Substitutions in an antibody Fv against a RelE/ParE family toxin

The target is a type II toxin-antitoxin system RelE/ParE family toxin: MAPRRRRVVWAKSARQALDDVIGRIAEDSRDAARRVLSQALESASTLTSFAERGRGVPELGDPAIRELFVYSYRLLYEIRNGTVAVIGFVHGARDFDDWWQRSSLKTLLPPLTK

The starting Fv, with heavy and light chains each numbered sequentially, is: VH: QVQLQESGPGLVKPSETLSLTCTVSGFSSTKVDDHWVRQAPGKGLEWLGVIILNVLKFYNTPFTSRLTISVDTSKNQFSLKLSSVTAADTAVYYCARLDEDDNIHWGQGTLVTVSS VL: EIVLTQSPDFQSVTPKEKVTITCRASQSVSKNAHWYQQKPDQSPKLLIKHASTLASGIPSRFSGSGSGTDFTLTINSLEAEDAATYYCQQDKNSQYTFGQGTKLEIK

The two are predicted to dock like this:
Amino acid sequence: MAPRRRRVVWAKSARQALDDVIGRIAEDSRDAARRVLSQALESASTLTSFAERGRGVPELGDPAIRELFVYSYRLLYEIRNGTVAVIGFVHGARDFDDWWQRSSLKTLLPPLTK
Amino acid sequence: QVQLQESGPGLVKPSETLSLTCTVSGFSSTKVDDHWVRQAPGKGLEWLGVIILNVLKFYNTPFTSRLTISVDTSKNQFSLKLSSVTAADTAVYYCARLDEDDNIHWGQGTLVTVSS
Amino acid sequence: EIVLTQSPDFQSVTPKEKVTITCRASQSVSKNAHWYQQKPDQSPKLLIKHASTLASGIPSRFSGSGSGTDFTLTINSLEAEDAATYYCQQDKNSQYTFGQGTKLEIK
């Protein structure tokens, strides 16, 4: 059974978030920065064929919004028809809340009530 | 047989933009780090910048306002643009590629002279 | 910003002697220090990577040691072809830097 193939794209804000995270790591360790960058790109590339492999984002109730872990970071993505959009790259629950407050997706996807 | 070749104008006028291209033959990969390094006549090596994994760019701090490094993966090329040049930018410019086995491959270098 | 300071700037040496060149970093670079050789009108050539690992195709008379802030390149039994300028280089962080260079000449 062949999996659905999707084109993987990066939102500008997600790419900026990746650059910011990797740049900060590289202030202390280029080797660590390169490892995290390499794993983020590799993990994102797998979503072309295996978009549903990530777990649902615990803070949200939308099954189309999922995440992969890249070391201790969360690679956030949205499954669309024909595409997968990488929409965020954050560290932990606190950074997710900050990202969500600034995200344009907030107007479309309310957070889970707890 | 990985080979790197710098190309571009050897003479650039002050205040203009220096533009060079490095063409890589004999191997193509996305798991490389591509560098520009220069050497003023009679002086030491000066690192300019890098593109890591064709994605992430770091520039030597004094150059961040004038320097752009870019990649064209379809042509297996990466490029340098240095704006607002002066005579101090006269140097031999080298491109270099670090492959995934930690082997570094250098171009032969190209002299760029900044003069009116 | 990590500054690399080499010593000496210049050394005139007799063939078959042991030569030692030092590189001091202004802050720790762990094992992220490398050594290059450059002959006149040639591209740099990697000699030692990660402080002590000999690069492919480099003669065993070259060796490197050190970690942190103090690094040493050693040439055991210098040959005439080793006349060149030697540079240390660090890539610990996002700012790759070179030392100022050490020129070796043959007496």

All structures and binding outcomes here come from a predictive model, not from measurement.

Variant 1. After heavy L56→Y, the binder is predicted to show a large loss in affinity relative to the parent, the best design so far. In CDR-H2, leucine rests against target D19, I22 and L37, a partly hydrophobic helical surface. With tyrosine, no reliable complex emerges. One possible reason is that the ring pushes a polar hydroxyl into a space with no suitable partner.

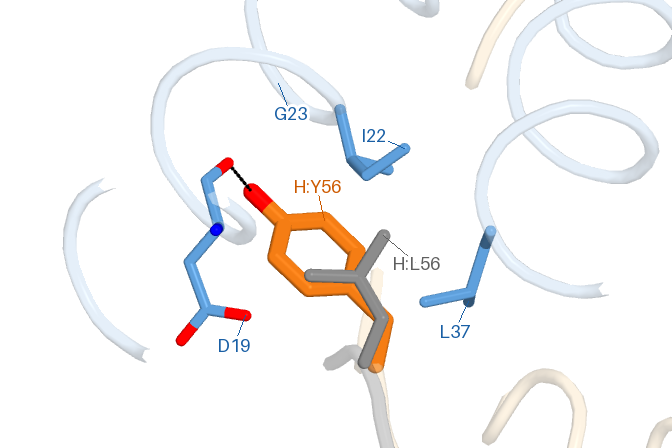
Heavy L56→Y beside target D19, I22, G23 and L37, with the old side chain gray, the new one orange and target residues blue. Each close-up shows one of several predicted models, with close polar atoms joined by dashes; a bond that most other predictions lack is treated as absent in the text.

Variant 2. As I read the prediction, light N32→D is a non-event for binding, so the parent stays. This CDR-L1 asparagine hydrogen-bonds to target D31, whereas aspartate sets a like charge beside it. Light Y96 meanwhile gains a hydrogen bond to target R30, which may offset the repulsion.

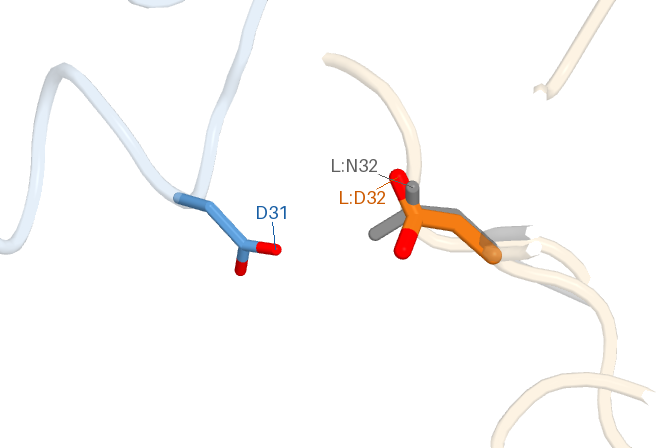
Light N32→D beside target D31.

Variant 3. The heavy D33→K substitution severely compromises predicted affinity for the target. From CDR-H1, aspartate forms salt bridges with target R30 and R34, and also lies against R34. The lysine variant cannot be placed with confidence, plausibly because it presents a positive charge to these arginines.

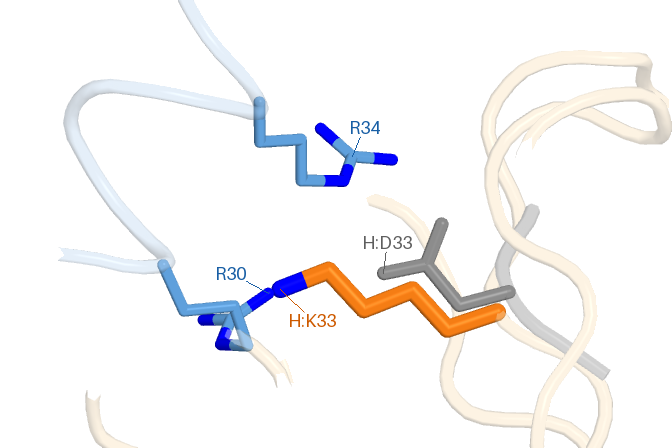
Heavy D33→K laid onto the parent's pose, with target R30 and R34.

Variant 4. Under heavy V55→E, the interface is expected to become weaker. This CDR-H2 valine touches target L41 and hydrogen-bonds through its backbone to target R15. Glutamate keeps those contacts and adds packing and a salt bridge with R15. The contacts do not explain the loss, although stripping water from a carboxylate can cost more than a salt bridge repays.

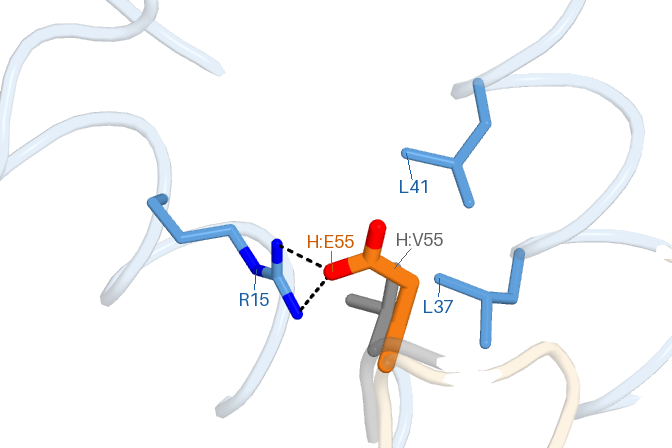
Heavy V55→E with target R15, L37 and L41.

Variant 5. Under heavy K31→E and heavy V55→Q together, computed affinity moves sharply downward. In the parent, K31 of CDR-H1 only grazes target R34, while V55 engages target R15 and L41. The variant has no dependable binding pose, so we cannot tell whether the charge reversal, the polar replacement for valine or their combination is responsible.

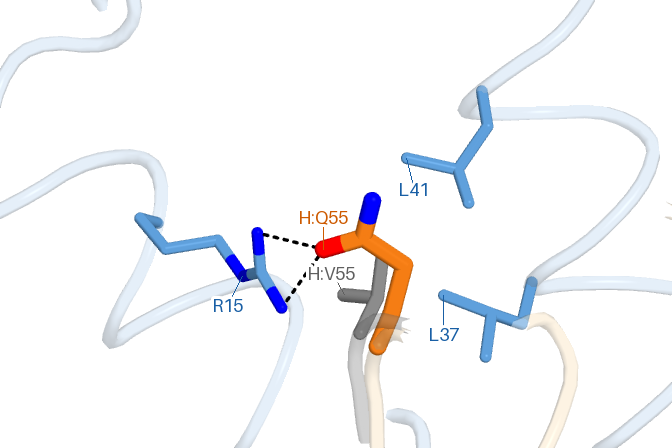
Heavy V55→Q with target R15, L37 and L41.

Variant 6. After light N93→W, the binder shows a large predicted loss in affinity. Asparagine in CDR-L3 lies against target E27; tryptophan instead lies against target D28 and hydrogen-bonds to its backbone. Elsewhere, heavy V55 loses its hydrogen bond to target R15, and heavy L56 and F58 lose their packing with target D19 and G23, respectively. Accommodating the bulky indole may pull CDR-H2 out of position.

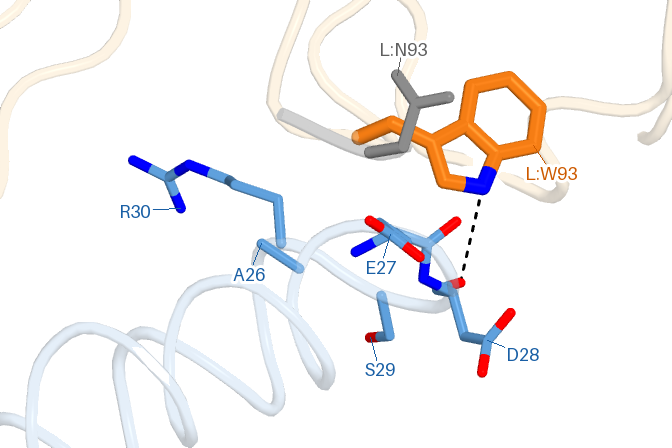
Light N93→W beside target residues A26 through R30.

Variant 7. The way I see the model, heavy V55→D is a loss for binding. Aspartate forms a salt bridge with target R15 and touches L37, but gives up valine's backbone hydrogen bond to R15 and its contact with L41. It also sits near the like charge of target D19. Both acids have now fared worse than valine, suggesting that nonpolar packing matters more here than pairing with R15.

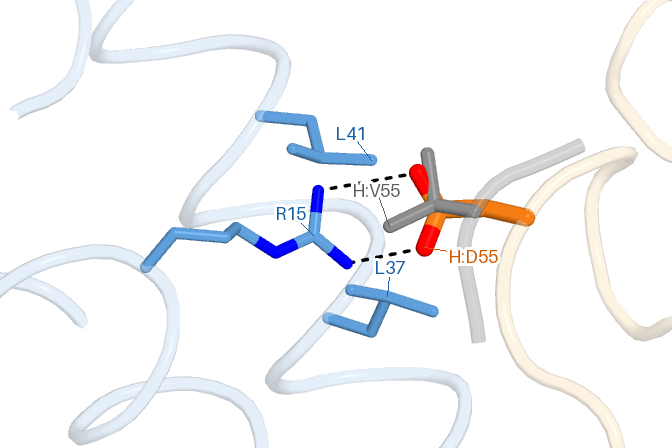
Heavy V55→D with target R15, L37 and L41.

Variant 8. The pair heavy D33→N and light N32→H greatly compromises modelled affinity. The first removes the charge that pairs with target R30 and R34, and the second replaces the amide that bonds to target D31. No trustworthy complex results. Lost salt bridges are a reasonable suspect, but this variant does not separate the substitutions.

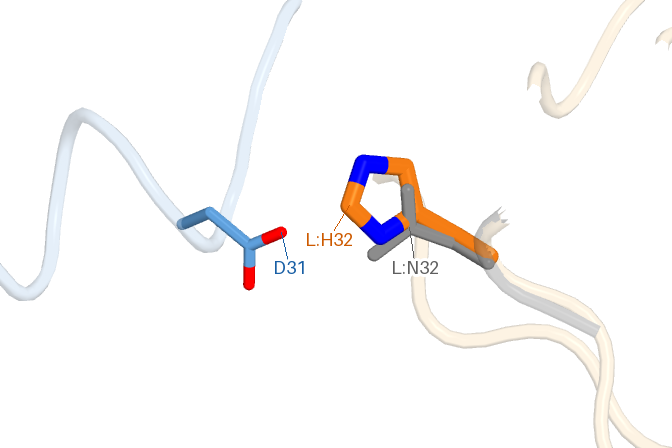
Light N32→H laid onto the parent's pose, with target D31.

Variant 9. Under heavy N54→L and heavy L56→F, the interface is predicted to become stronger, and this variant becomes the parent. Position 54 of CDR-H2 makes no consistent target contact with either side chain. At 56, leucine touched target D19, I22 and L37, while phenylalanine covers D19, I22 and G23, taking over G23 from heavy F58. Target R30 also exchanges some contact with light D91 for a hydrogen bond to light Y96. A flat ring without tyrosine's hydroxyl may suit the helix face that glycine leaves open, but neither substitution can be credited alone.

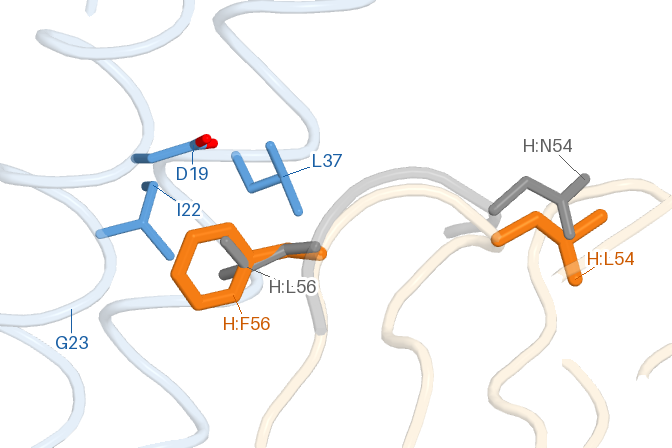
Heavy L56→F and N54→L with target D19, I22, G23 and L37.

Variant 10. Under light N32→R, predicted affinity moves far downward. Arginine might seem a natural partner for target D31, to which asparagine hydrogen-bonds, yet the model finds no convincing pose. With no contacts to inspect, the cause remains open; opposite charges are evidently not enough in this parent.

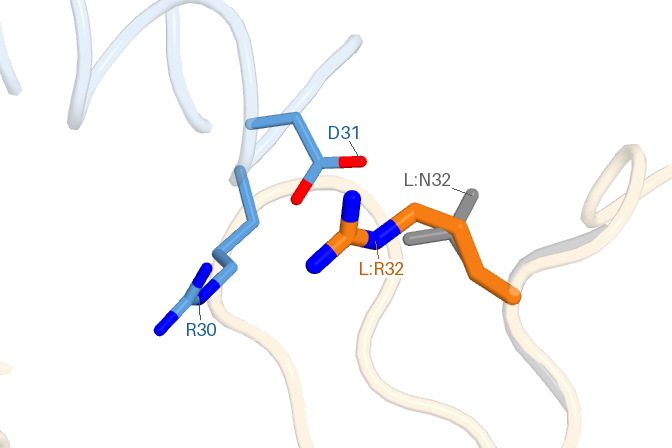
Light N32→R laid onto the parent's pose, with target R30 and D31.

Variant 11. After heavy V32→T and heavy D33→N, the binder is expected to show a large loss in affinity. In CDR-H1, V32 only brushes target R34, whereas D33 pairs with target R30 and R34. The variant cannot be positioned reliably. It shares D33→N with variant 8, which casts suspicion on losing the acid, though another substitution again clouds the comparison.

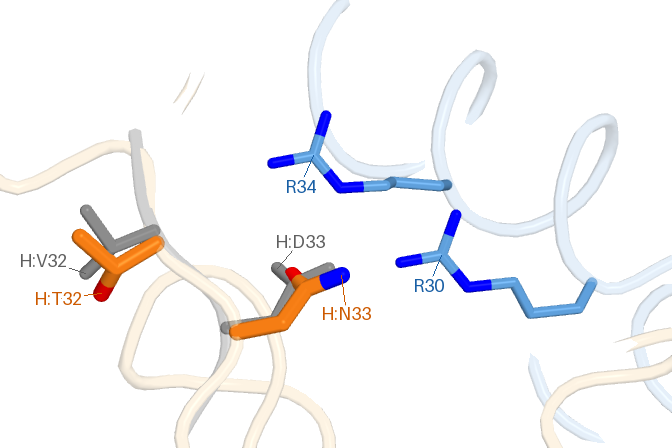
Heavy D33→N and V32→T laid onto the parent's pose, with target R30 and R34.

Variant 12. As I read the prediction, light K92→H with light S94→Y is a major loss for binding. Both CDR-L3 positions make main-chain hydrogen bonds with the target backbone, 92 with R30 and 94 with A26. Histidine preserves its bond, but tyrosine does not, and simply leans on A26 and R30. Light N32 also loses its bond to target D31. A small residue at 94 may let the backbones meet, although that change is not tested alone.

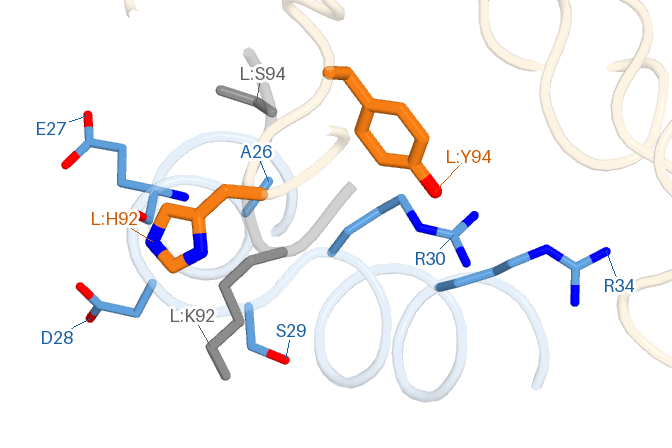
Light K92→H and S94→Y with target A26 through R30, and R34.

Variant 13. The light N32→Y substitution spares predicted affinity without improving it, so the parent stays. Tyrosine keeps the hydrogen bond to target D31 and adds packing against it. Light D91 regains contacts with target R30, but heavy D33 loses its salt bridge to that arginine. These changes may roughly cancel.

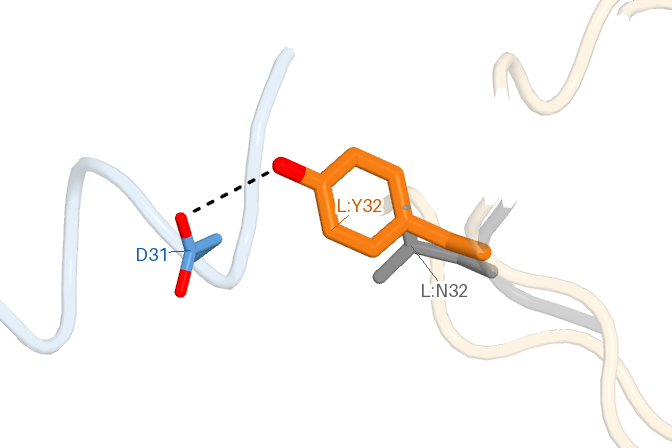
Light N32→Y beside target D31.

Variant 14. Under light Y96→D, the modelled interface becomes stronger, and the substitution is carried forward. This CDR-L3 tyrosine lay against target R30 and hydrogen-bonded to it; aspartate forms a salt bridge instead. The backbone of light N93 also gains a bond to R30, while heavy D33 releases R30 and keeps target R34. The likely advantage is that each arginine has a well-placed acid of its own.

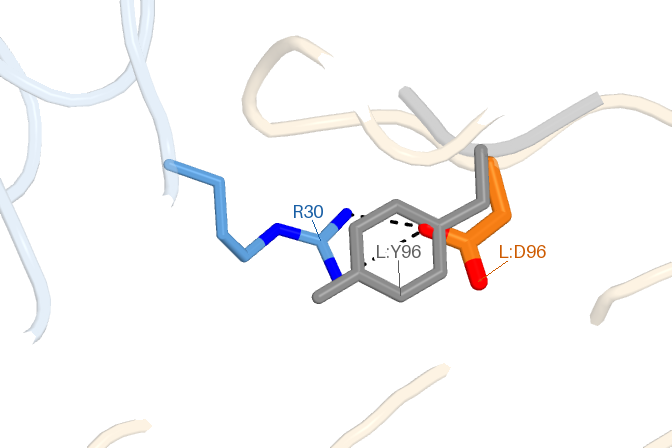
Light Y96→D beside target R30.

Variant 15. Under heavy K31→H and light N93→P, computed affinity moves steeply downward. Heavy 31 makes only glancing contact before and after. Light N93, however, touched target E27 and bonded through its backbone to target R30, whereas proline merely skims that stretch. The bond from light N32 to target D31 also disappears. Proline restricts the backbone and lacks an amide hydrogen, so it may distort CDR-L3, though histidine could contribute to the loss.

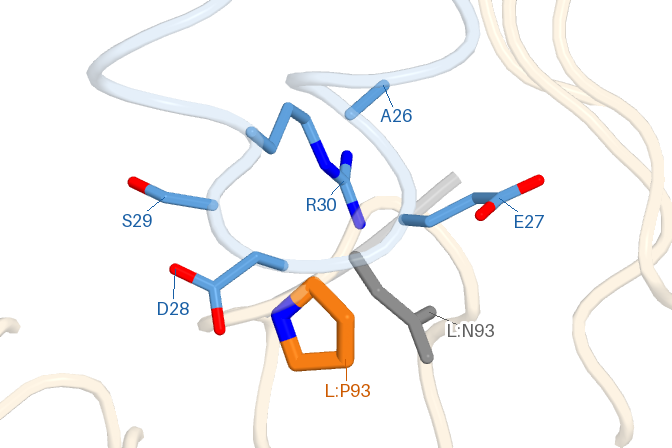
Light N93→P beside target residues A26 through R30.

Variant 16. After heavy D33→N alone, the binder is predicted to show a loss in affinity relative to the parent. Aspartate lies against target R34 and forms a salt bridge with it, while asparagine hardly makes contact. Because the side chains are nearly the same size, this is the cleanest evidence that charge matters at this position.

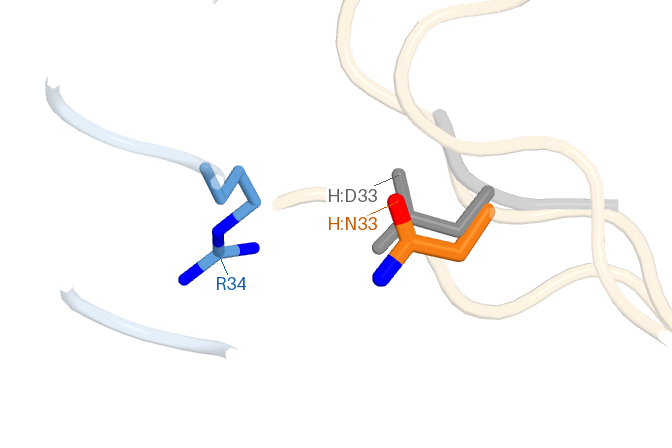
Heavy D33→N beside target R34.

Variant 17. The way I see the model, heavy F58→L is a gain for binding, and it gives us a new parent. Phenylalanine in CDR-H2 rested on target A26; leucine rests on target R30, and heavy F56 recovers a contact with target G23 that it lost in variant 14. The smaller side chain may fit along the arginine's aliphatic stem while leaving the neighboring ring room to settle.

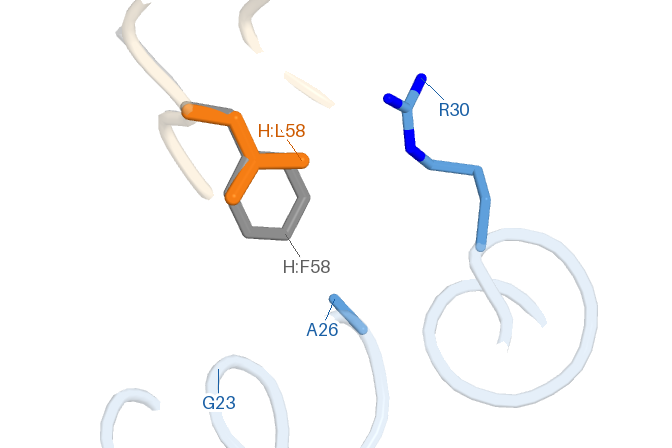
Heavy F58→L with target G23, A26 and R30.

Variant 18. The pair light N32→R and light K92→R leaves predicted affinity about the same, and the parent is retained. At 32, the hydrogen bond to target D31 gives way to a salt bridge and packing. At 92, arginine keeps the main-chain bond with target R30 and adds a hydrogen bond to the backbone of target D28. Compare variant 10, where N32→R fared very badly: either K92→R or the intervening changes to the parent may make it tolerable.

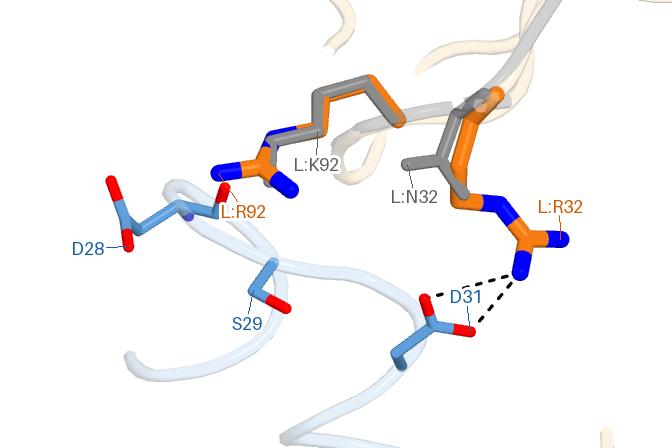
Light K92→R and N32→R with target D28, S29 and D31.

The best design overall is variant 17, which carries heavy N54→L, L56→F and F58→L with light Y96→D. Its interface is modelled with confidence, and it is predicted to bind far better than the starting Fv.

Its sequence is: VH: QVQLQESGPGLVKPSETLSLTCTVSGFSSTKVDDHWVRQAPGKGLEWLGVIILLVFKLYNTPFTSRLTISVDTSKNQFSLKLSSVTAADTAVYYCARLDEDDNIHWGQGTLVTVSS VL: EIVLTQSPDFQSVTPKEKVTITCRASQSVSKNAHWYQQKPDQSPKLLIKHASTLASGIPSRFSGSGSGTDFTLTINSLEAEDAATYYCQQDKNSQDTFGQGTKLEIK

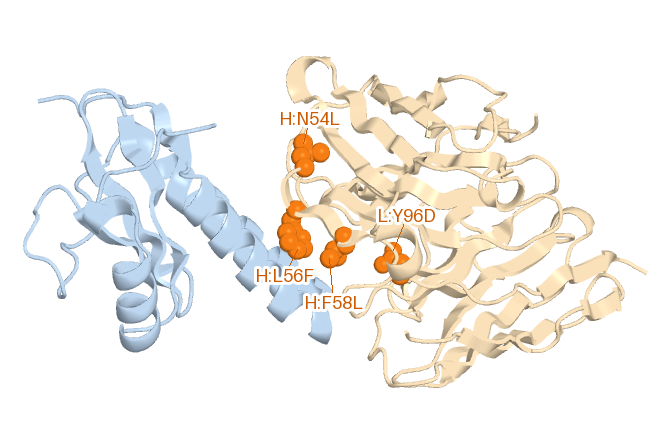
The whole final complex, with the target pale blue, the binder pale orange and side chains that differ from the start as orange spheres.

What does this target want from a binder? The predictions favor an acid for each of its central arginines, with light D96 facing target R30 and heavy D33 facing target R34. In the final model, heavy K31 also pairs with target E42.

Along the helices, they favor nonpolar side chains in CDR-H2. Heavy I52 and L53 lie on target R34, with L53 extending to L37 and S38. Heavy V55 meets target L41 and bonds through its backbone to R15, heavy F56 covers target D19, I22 and G23, and leucine is preferred to phenylalanine at heavy 58.

In CDR-L3, they favor side chains that leave the backbone of light 92 to 94 free to hydrogen-bond with target A26 and R30. At light 32, opposite target D31, asparagine suffices: aspartate and tyrosine bring no predicted gain, and arginine depends on its context.

The predictions argue against neutralizing or reversing the charge at heavy 33, an acid at heavy 55, tyrosine at heavy 56 and tryptophan at light 93. Proline at light 93 and tyrosine at light 94 are also suspect, though each appears only alongside another substitution.